User: The target is a DRTGG domain-containing protein from an Armatimonadota bacterium.

Target sequence: MRWSDLVAALDATEAVSAPDFEFENCAAADLLSDILGTDKEDFVILTGQASPQAIRTAIAVGALGMVVVRGKHLPAETIALAENHGVPLAVTRLRMFETCVTAGEHLWTSPSIKS

Starting nanobody, numbered sequentially like the target: EVQLQESGGGLVQAGGSLRLSCAASGSTISKYVMGWYRQAPGKQREVVAVINIRGKINYVDSVKGRFTISRDNAKNTVYLQMNSLKPEDTAVYYCNVLSVFDPSLDEWGKGTLVTVSS

The two are predicted to dock like this:
Amino acid sequence: MRWSDLVAALDATEAVSAPDFEFENCAAADLLSDILGTDKEDFVILTGQASPQAIRTAIAVGALGMVVVRGKHLPAETIALAENHGVPLAVTRLRMFETCVTAGEHLWTSPSIKS
Amino acid sequence: EVQLQESGGGLVQAGGSLRLSCAASGSTISKYVMGWYRQAPGKQREVVAVINIRGKINYVDSVKGRFTISRDNAKNTVYLQMNSLKPEDTAVYYCNVLSVFDPSLDEWGKGTLVTVSS
Repeated sequence: MRWSDLVAALDATEAVSAPDFEFENCAAADLLSDILGTDKEDFVILTGQASPQAIRTAIAVGALGMVVVRGKHLPAETIALAENHGVPLAVTRLRMFETCVTAGEHLWTSPSIKS
Repeated sequence: EVQLQESGGGLVQAGGSLRLSCAASGSTISKYVMGWYRQAPGKQREVVAVINIRGKINYVDSVKGRFTISRDNAKNTVYLQMNSLKPEDTAVYYCNVLSVFDPSLDEWGKGTLVTVSS
């Protein structure tokens, strides 16, 4: 899946843009400790966290980009850290569930039945 | 506070190799995420390679198989071995230390210029 396709599907606003890229997975969590423990590769983070700590977490785990849900305001420090480290960063007005469903529809075919 | 000093940049012909070094002082680098970043003239800074405190490494696709990041905790130094260099690799290369928990510990090096001629 391309980053640009995800941004469009989520009606997201890019706060930090980058050249387009492909990714294979998402890691969705609001607890940064859950993201820190991921073994995923080639993934984008979906989170309700808008703090600079979320960007630090993304860098530490090698995430390709981050989407912040619920239209949250991104502090200037969050945006600056993402810019300085080349982390693509976008915001969607969608809530976490709708964001995950939308991303999942493009990444994998259902069935999400029991999954 | 951490202080970073890059070295090893210079002019090299395409297909050549360089090894960049980033010596850290003021704190032990084993506690940090270390990375190499580069910025070509008129372009946005981009990630090249990152190594975390557990040794997990990520590379940008354009350098995979050509560049190797490594860390020597005894020398408090991170390295970037750059092989099969291309003119597109021409940039200022920056070393970075990033703390997951304490932003006051973050630091950027001054940069070292790498020029790859055809």

Expert: All structures and binding outcomes here are predictions from modeled complexes, not measurements.

User: Would N58S be expected to raise or lower binding?

Expert: Neither; it would likely leave binding unchanged. Asn58, in the binder's CDR2, rests against Gly62 in a target loop, while the shorter serine only grazes it. That contact seems dispensable, and the starting sequence remains the working design.

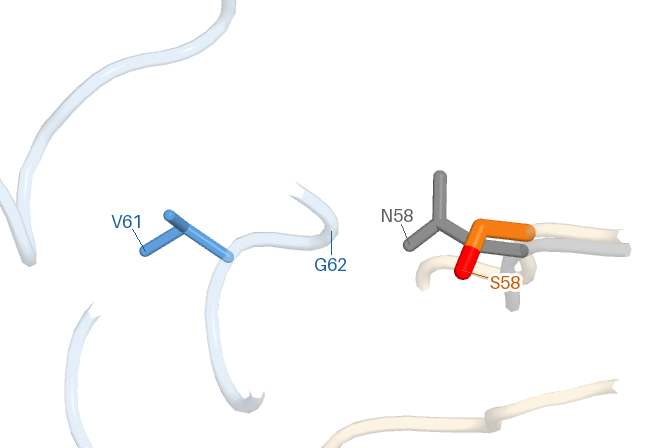
N58S beside target Val61 and Gly62, with the old side chain gray, the new one orange and target residues blue. These views use one predicted model apiece and draw its polar contacts as dashes; the description keeps to bonds found in a majority of the models.

User: With R54Y and F101Y, does the binder still hold on as well?

Expert: Yes, about as well in the model. In CDR2, Arg54 brushes target Leu36, whereas tyrosine finds no lasting contact. In CDR3, Phe101 skims target Gln53, and its replacement skims Gln53 and Leu36. These contacts are all marginal, and neither replacement is kept.

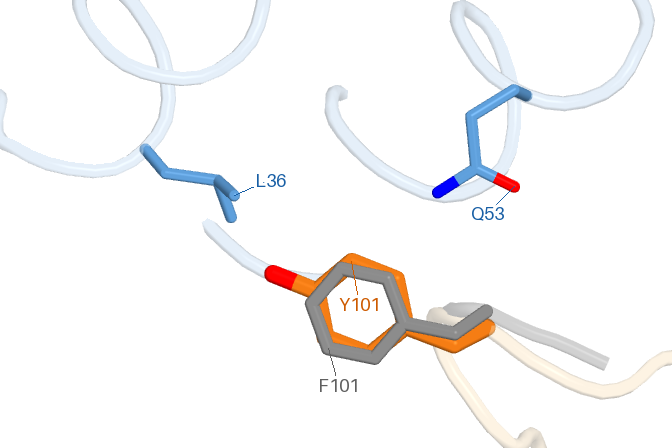
F101Y with target Leu36 and Gln53.

User: Does V50I push affinity up or down?

Expert: Neither direction, the prediction suggests. Valine and isoleucine at this CDR2 position both make only glancing contact with target Ile59. The extra carbon adds no real packing, so Val50 stays.

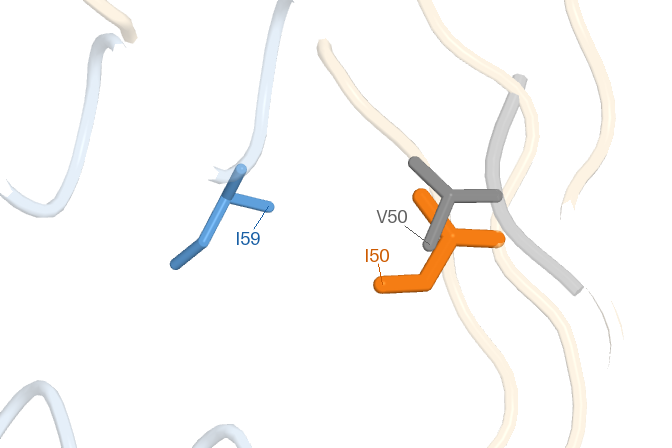
V50I next to target Ile59.

User: Would N96P with F101H be expected to raise or lower binding?

Expert: Lower it sharply, most likely. In the working design, these CDR3 residues lightly touch target His85 and Gln53, respectively. The variant yields no reliable bound arrangement, so its contacts cannot be read. Proline lacks a backbone NH and might distort the base of CDR3, but this step cannot separate the two replacements. Both are dropped.

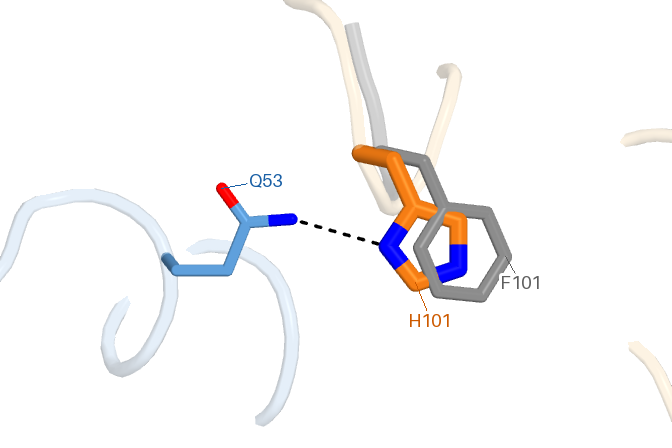
F101H with target Gln53.

User: Does the variant with N96L alone hold on as well as the working design?

Expert: No, it is predicted to hold on less well. Leucine, like asparagine, only brushes target His85, but nearby packing suffers: binder Leu98 loses His85, and binder Trp108 loses target Asn84. New hydrogen bonds from binder Lys56 and Val100 apparently do not compensate. Asn96 may help seat its neighbors, and it stays.

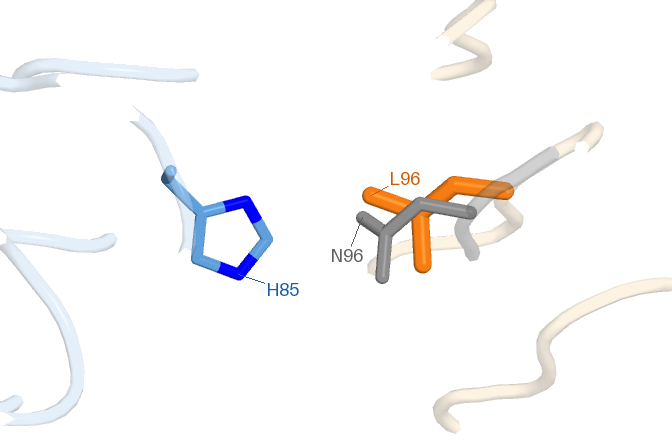
N96L beside target His85.

User: Does D106V move affinity up or down?

Expert: Neither way, according to the model. Asp106 in CDR3 forms a salt bridge with target Arg56, which uncharged valine cannot do; it just grazes Arg56 and His85. The backbone of binder Pro103 gains a hydrogen bond to Arg56, among other shifts, perhaps offsetting the loss. Asp106 is retained.

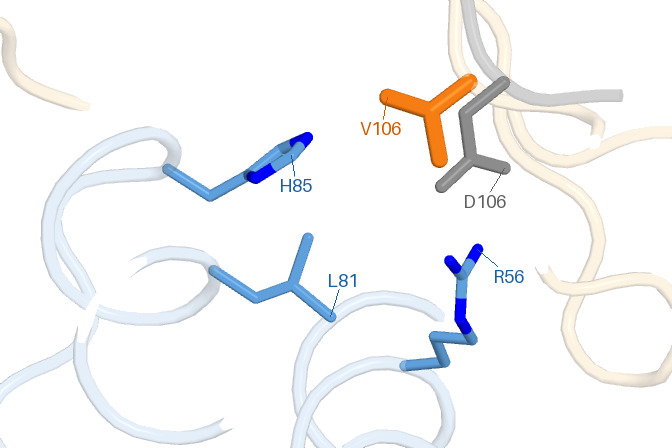
D106V among target Arg56, Leu81 and His85.

User: Should N58K with S99N raise or lower binding?

Expert: Most likely neither. The longer Lys58 keeps the contact with target Gly62, reaches Leu64 and hydrogen-bonds to the Ala63 backbone. In CDR3, Asn99 binds target Arg56 through its own backbone, just as serine does. The added contacts bring no predicted benefit, and the pair is set aside.

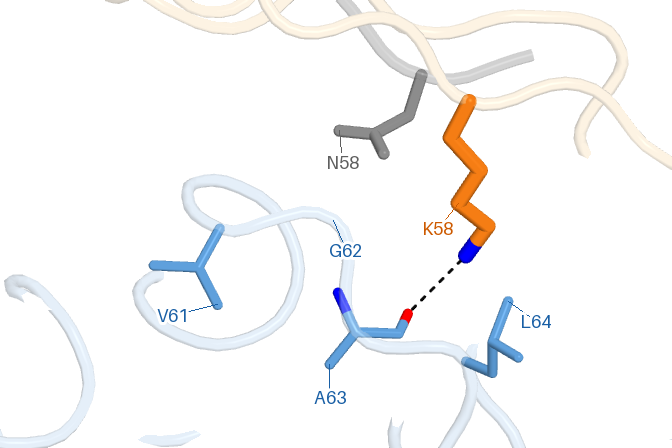
N58K with target Val61, Gly62, Ala63 and Leu64.

User: Does the P103D variant still hold onto the target as well?

Expert: Yes, and it is predicted to hold far better. Pro103 in CDR3 packs against target Arg56, while aspartate hardly touches it, so the gain seems indirect. The backbones of binder Ser104 and Leu105 now hydrogen-bond to Arg56, and framework Gln44 bonds to the backbone of target Ser17.

Removing the rigid proline plausibly lets the loop settle differently around the arginine. The gain comes despite losing binder Asp106's salt bridge and some packing on target Asn84 and His85. This variant becomes the working design.

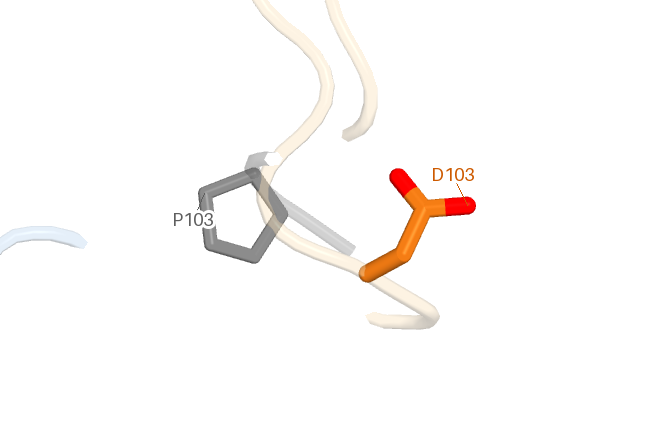
P103D, with the old binder laid onto the new pose and no target residue near enough to draw.

User: Do N52H and S99G push affinity up or down?

Expert: Neither, it seems from the prediction. Asn52 in CDR2 now only skims target Ala60, whereas histidine packs against Ala60 and Gly62 and hydrogen-bonds to the Ile59 backbone. Gly99 preserves the bond to target Arg56, which needs no side chain. Other contacts come and go, including the loss of binder Gln44's bond to target Ser17. The working design stands.

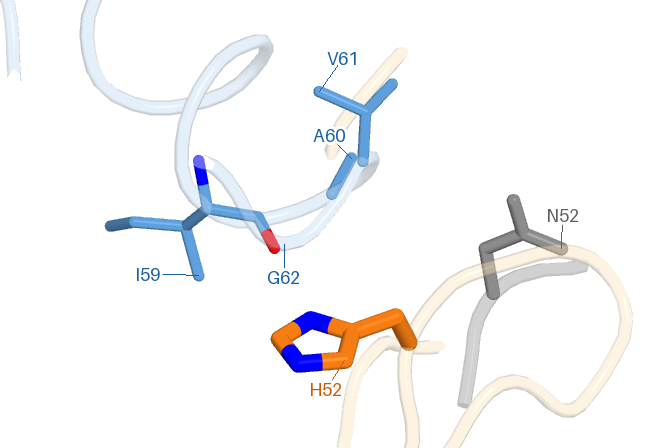
N52H against target Ile59, Ala60, Val61 and Gly62.

User: Would N52L with N58S be expected to raise or lower binding?

Expert: Raise it, most likely. Leu52 covers target Ala60, Val61 and Gly62, a nonpolar patch at a helix end that suits a hydrophobic side chain. Ser58 gives up asparagine's contacts with Val61 and Gly62.

Nearby, binder Ile53 packs on target Ala60 and pairs with it backbone to backbone, and binder Lys56 forms a salt bridge with target Glu41. Target Asp42 loses both a salt bridge to binder Lys64 and an unfavorable neighbor, binder Asp61. Neither replacement can claim the gain alone, and both enter the working design.

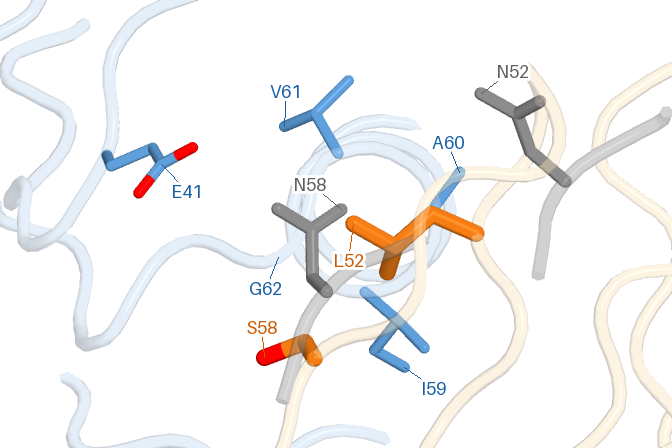
N52L and N58S with target Glu41, Ile59, Ala60, Val61 and Gly62.

User: With R54T and L105K, does the binder hold on as well as before?

Expert: No, its predicted hold is weaker. In this working design, binder Arg54 hydrogen-bonds to the backbone of target Leu36, and the short threonine loses touch. Binder Lys105 keeps the backbone bond to target Arg56 but puts a positive charge near it. Either change could be responsible, and neither is kept.

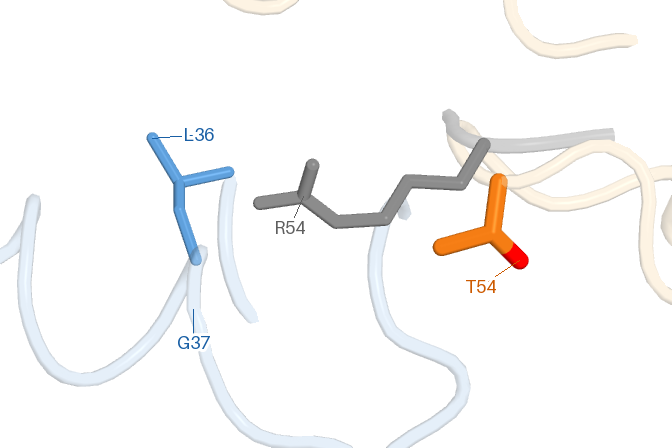
R54T near target Leu36 and Gly37.

User: Do I53W and I57L send affinity up or down?

Expert: Up, by the prediction. Trp53 in CDR2 retains isoleucine's packing and backbone pairing with target Ala60. It also packs against target Leu36 and hydrogen-bonds to its backbone, as suits a broad ring bearing an NH. Binder position 57 has no consistent target contact with either residue. Tryptophan is thus the likelier cause, though it is not tested alone. Both are carried forward.

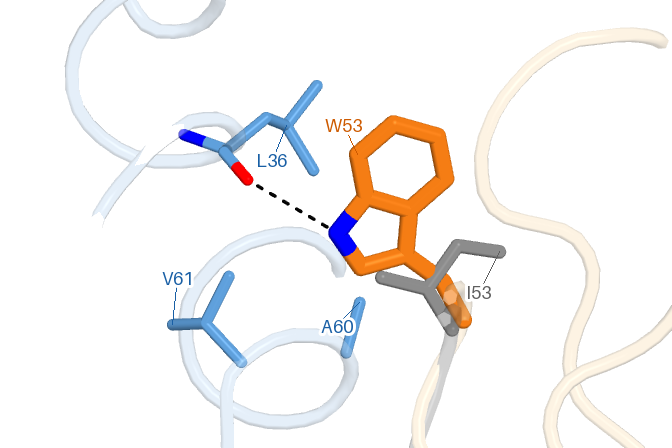
I53W with target Leu36, Ala60 and Val61.

User: Are N96L and S104M likely to raise or lower binding?

Expert: Lower it substantially, the model suggests. Binder Asn96 now hydrogen-bonds to target His85, which leucine can only pack against. Met104 lies against target Gln53 and loses serine's backbone bond to target Arg56. Binder Ser99 and Leu105 lose their Arg56 bonds too, and Gln44 releases target Ser17. The earlier N96L result makes position 96 a suspect, though methionine may contribute. Both are discarded.

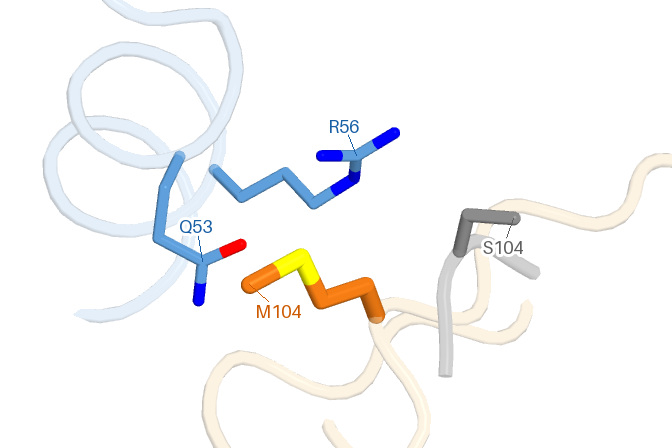
S104M with target Gln53 and Arg56.

User: Does the L52N reversion hold on as well as the working design?

Expert: Yes, about equally well in the prediction. Asparagine trades leucine's packing for a hydrogen bond to the backbone of target Ala60. Binder Trp53 loses its hydrogen bonds and Lys56 its salt bridge, but binder Tyr37 bonds to target His85, and Lys56 to the backbones of target Thr38 and Lys40. Leucine therefore looks optional in this setting, although it stays.

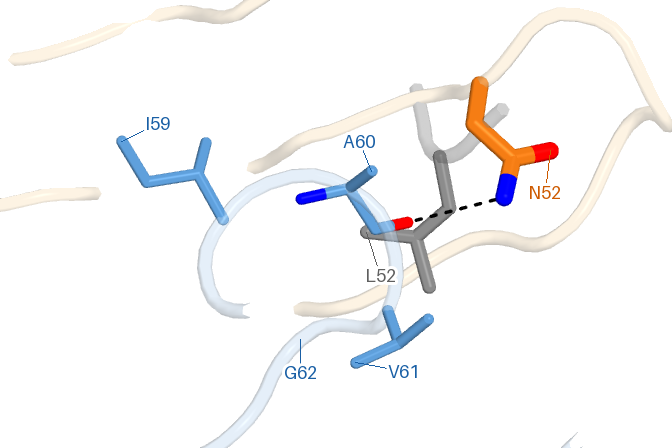
L52N against target Ile59, Ala60, Val61 and Gly62.

User: Do N96S and D106I push affinity up or down?

Expert: Down by a large margin, as modeled. Binder Asn96 and Asp106 both hydrogen-bond to target His85, and both bonds disappear. Serine seems too short, while isoleucine packs against target Arg56 and Leu81 instead. Binder Gln44, Ser99 and Val100 also lose hydrogen bonds. Removing both polar partners of His85 may unseat CDR3, and the pair is rejected.

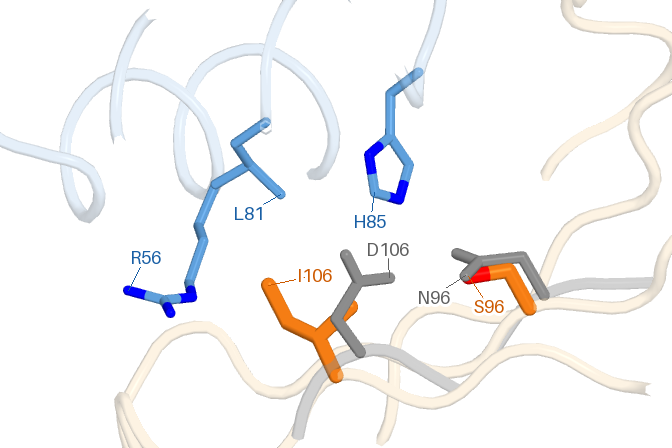
D106I and N96S with target Arg56, Leu81 and His85.

User: Would S104L be expected to raise or lower binding?

Expert: Neither; binding would likely stay about the same. Leu104 keeps serine's backbone hydrogen bond to target Arg56. A larger side chain is evidently tolerated here, hinting that bulk at 104 does not by itself explain the loss with N96L and S104M. Ser104 stays.

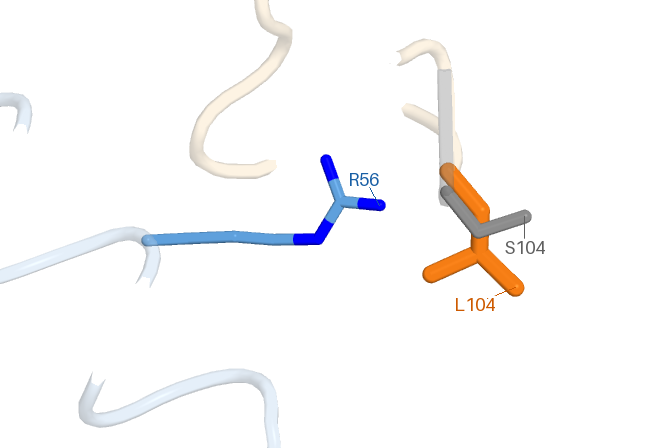
S104L beside target Arg56.

User: Which design is best overall?

Expert: The one carrying N52L, I53W, I57L, N58S and P103D. Its modeled interface is confident, and it is predicted to bind far better than the start.

Final sequence: EVQLQESGGGLVQAGGSLRLSCAASGSTISKYVMGWYRQAPGKQREVVAVILWRGKLSYVDSVKGRFTISRDNAKNTVYLQMNSLKPEDTAVYYCNVLSVFDDSLDEWGKGTLVTVSS

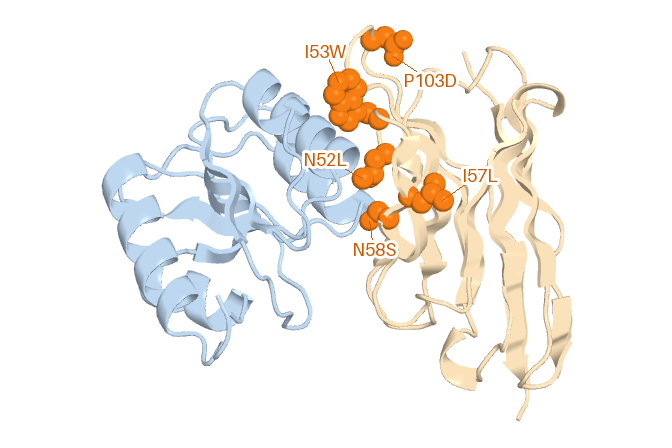
The whole final complex, with the target pale blue, the binder pale orange and side chains that differ from the start as orange spheres.

User: What does this target want from a binder?

Expert: The predictions favor a CDR3 that offers its backbone to target Arg56, through binder positions 99, 104 and 105, and to target Gln53 through Val100. Side chains at 99 and 104 can vary, while aspartate is clearly preferred to proline at 103. Binder Leu98 adds hydrophobic packing against target Arg56 and Ile59.

At target His85, the models favor polar partners, binder Asn96 and Asp106, with framework Tyr37 and Trp108 packed alongside. At target Leu36 and Ala60 through Gly62, they favor nonpolar cover, apparently best supplied by a large aromatic at binder 53, with leucine or asparagine at 52. Around the edges, binder Lys56 pairs with target Glu41, and binder Gln44 with target Ser17.

The predictions argue most against replacing Asn96, since every variant lacking it fares worse, and against disrupting the backbone bonds to target Arg56. They also disfavor R54T combined with L105K. The replacements tried at binder 50 and 58 show little predicted benefit in themselves, so extra contacts alone are a poor guide.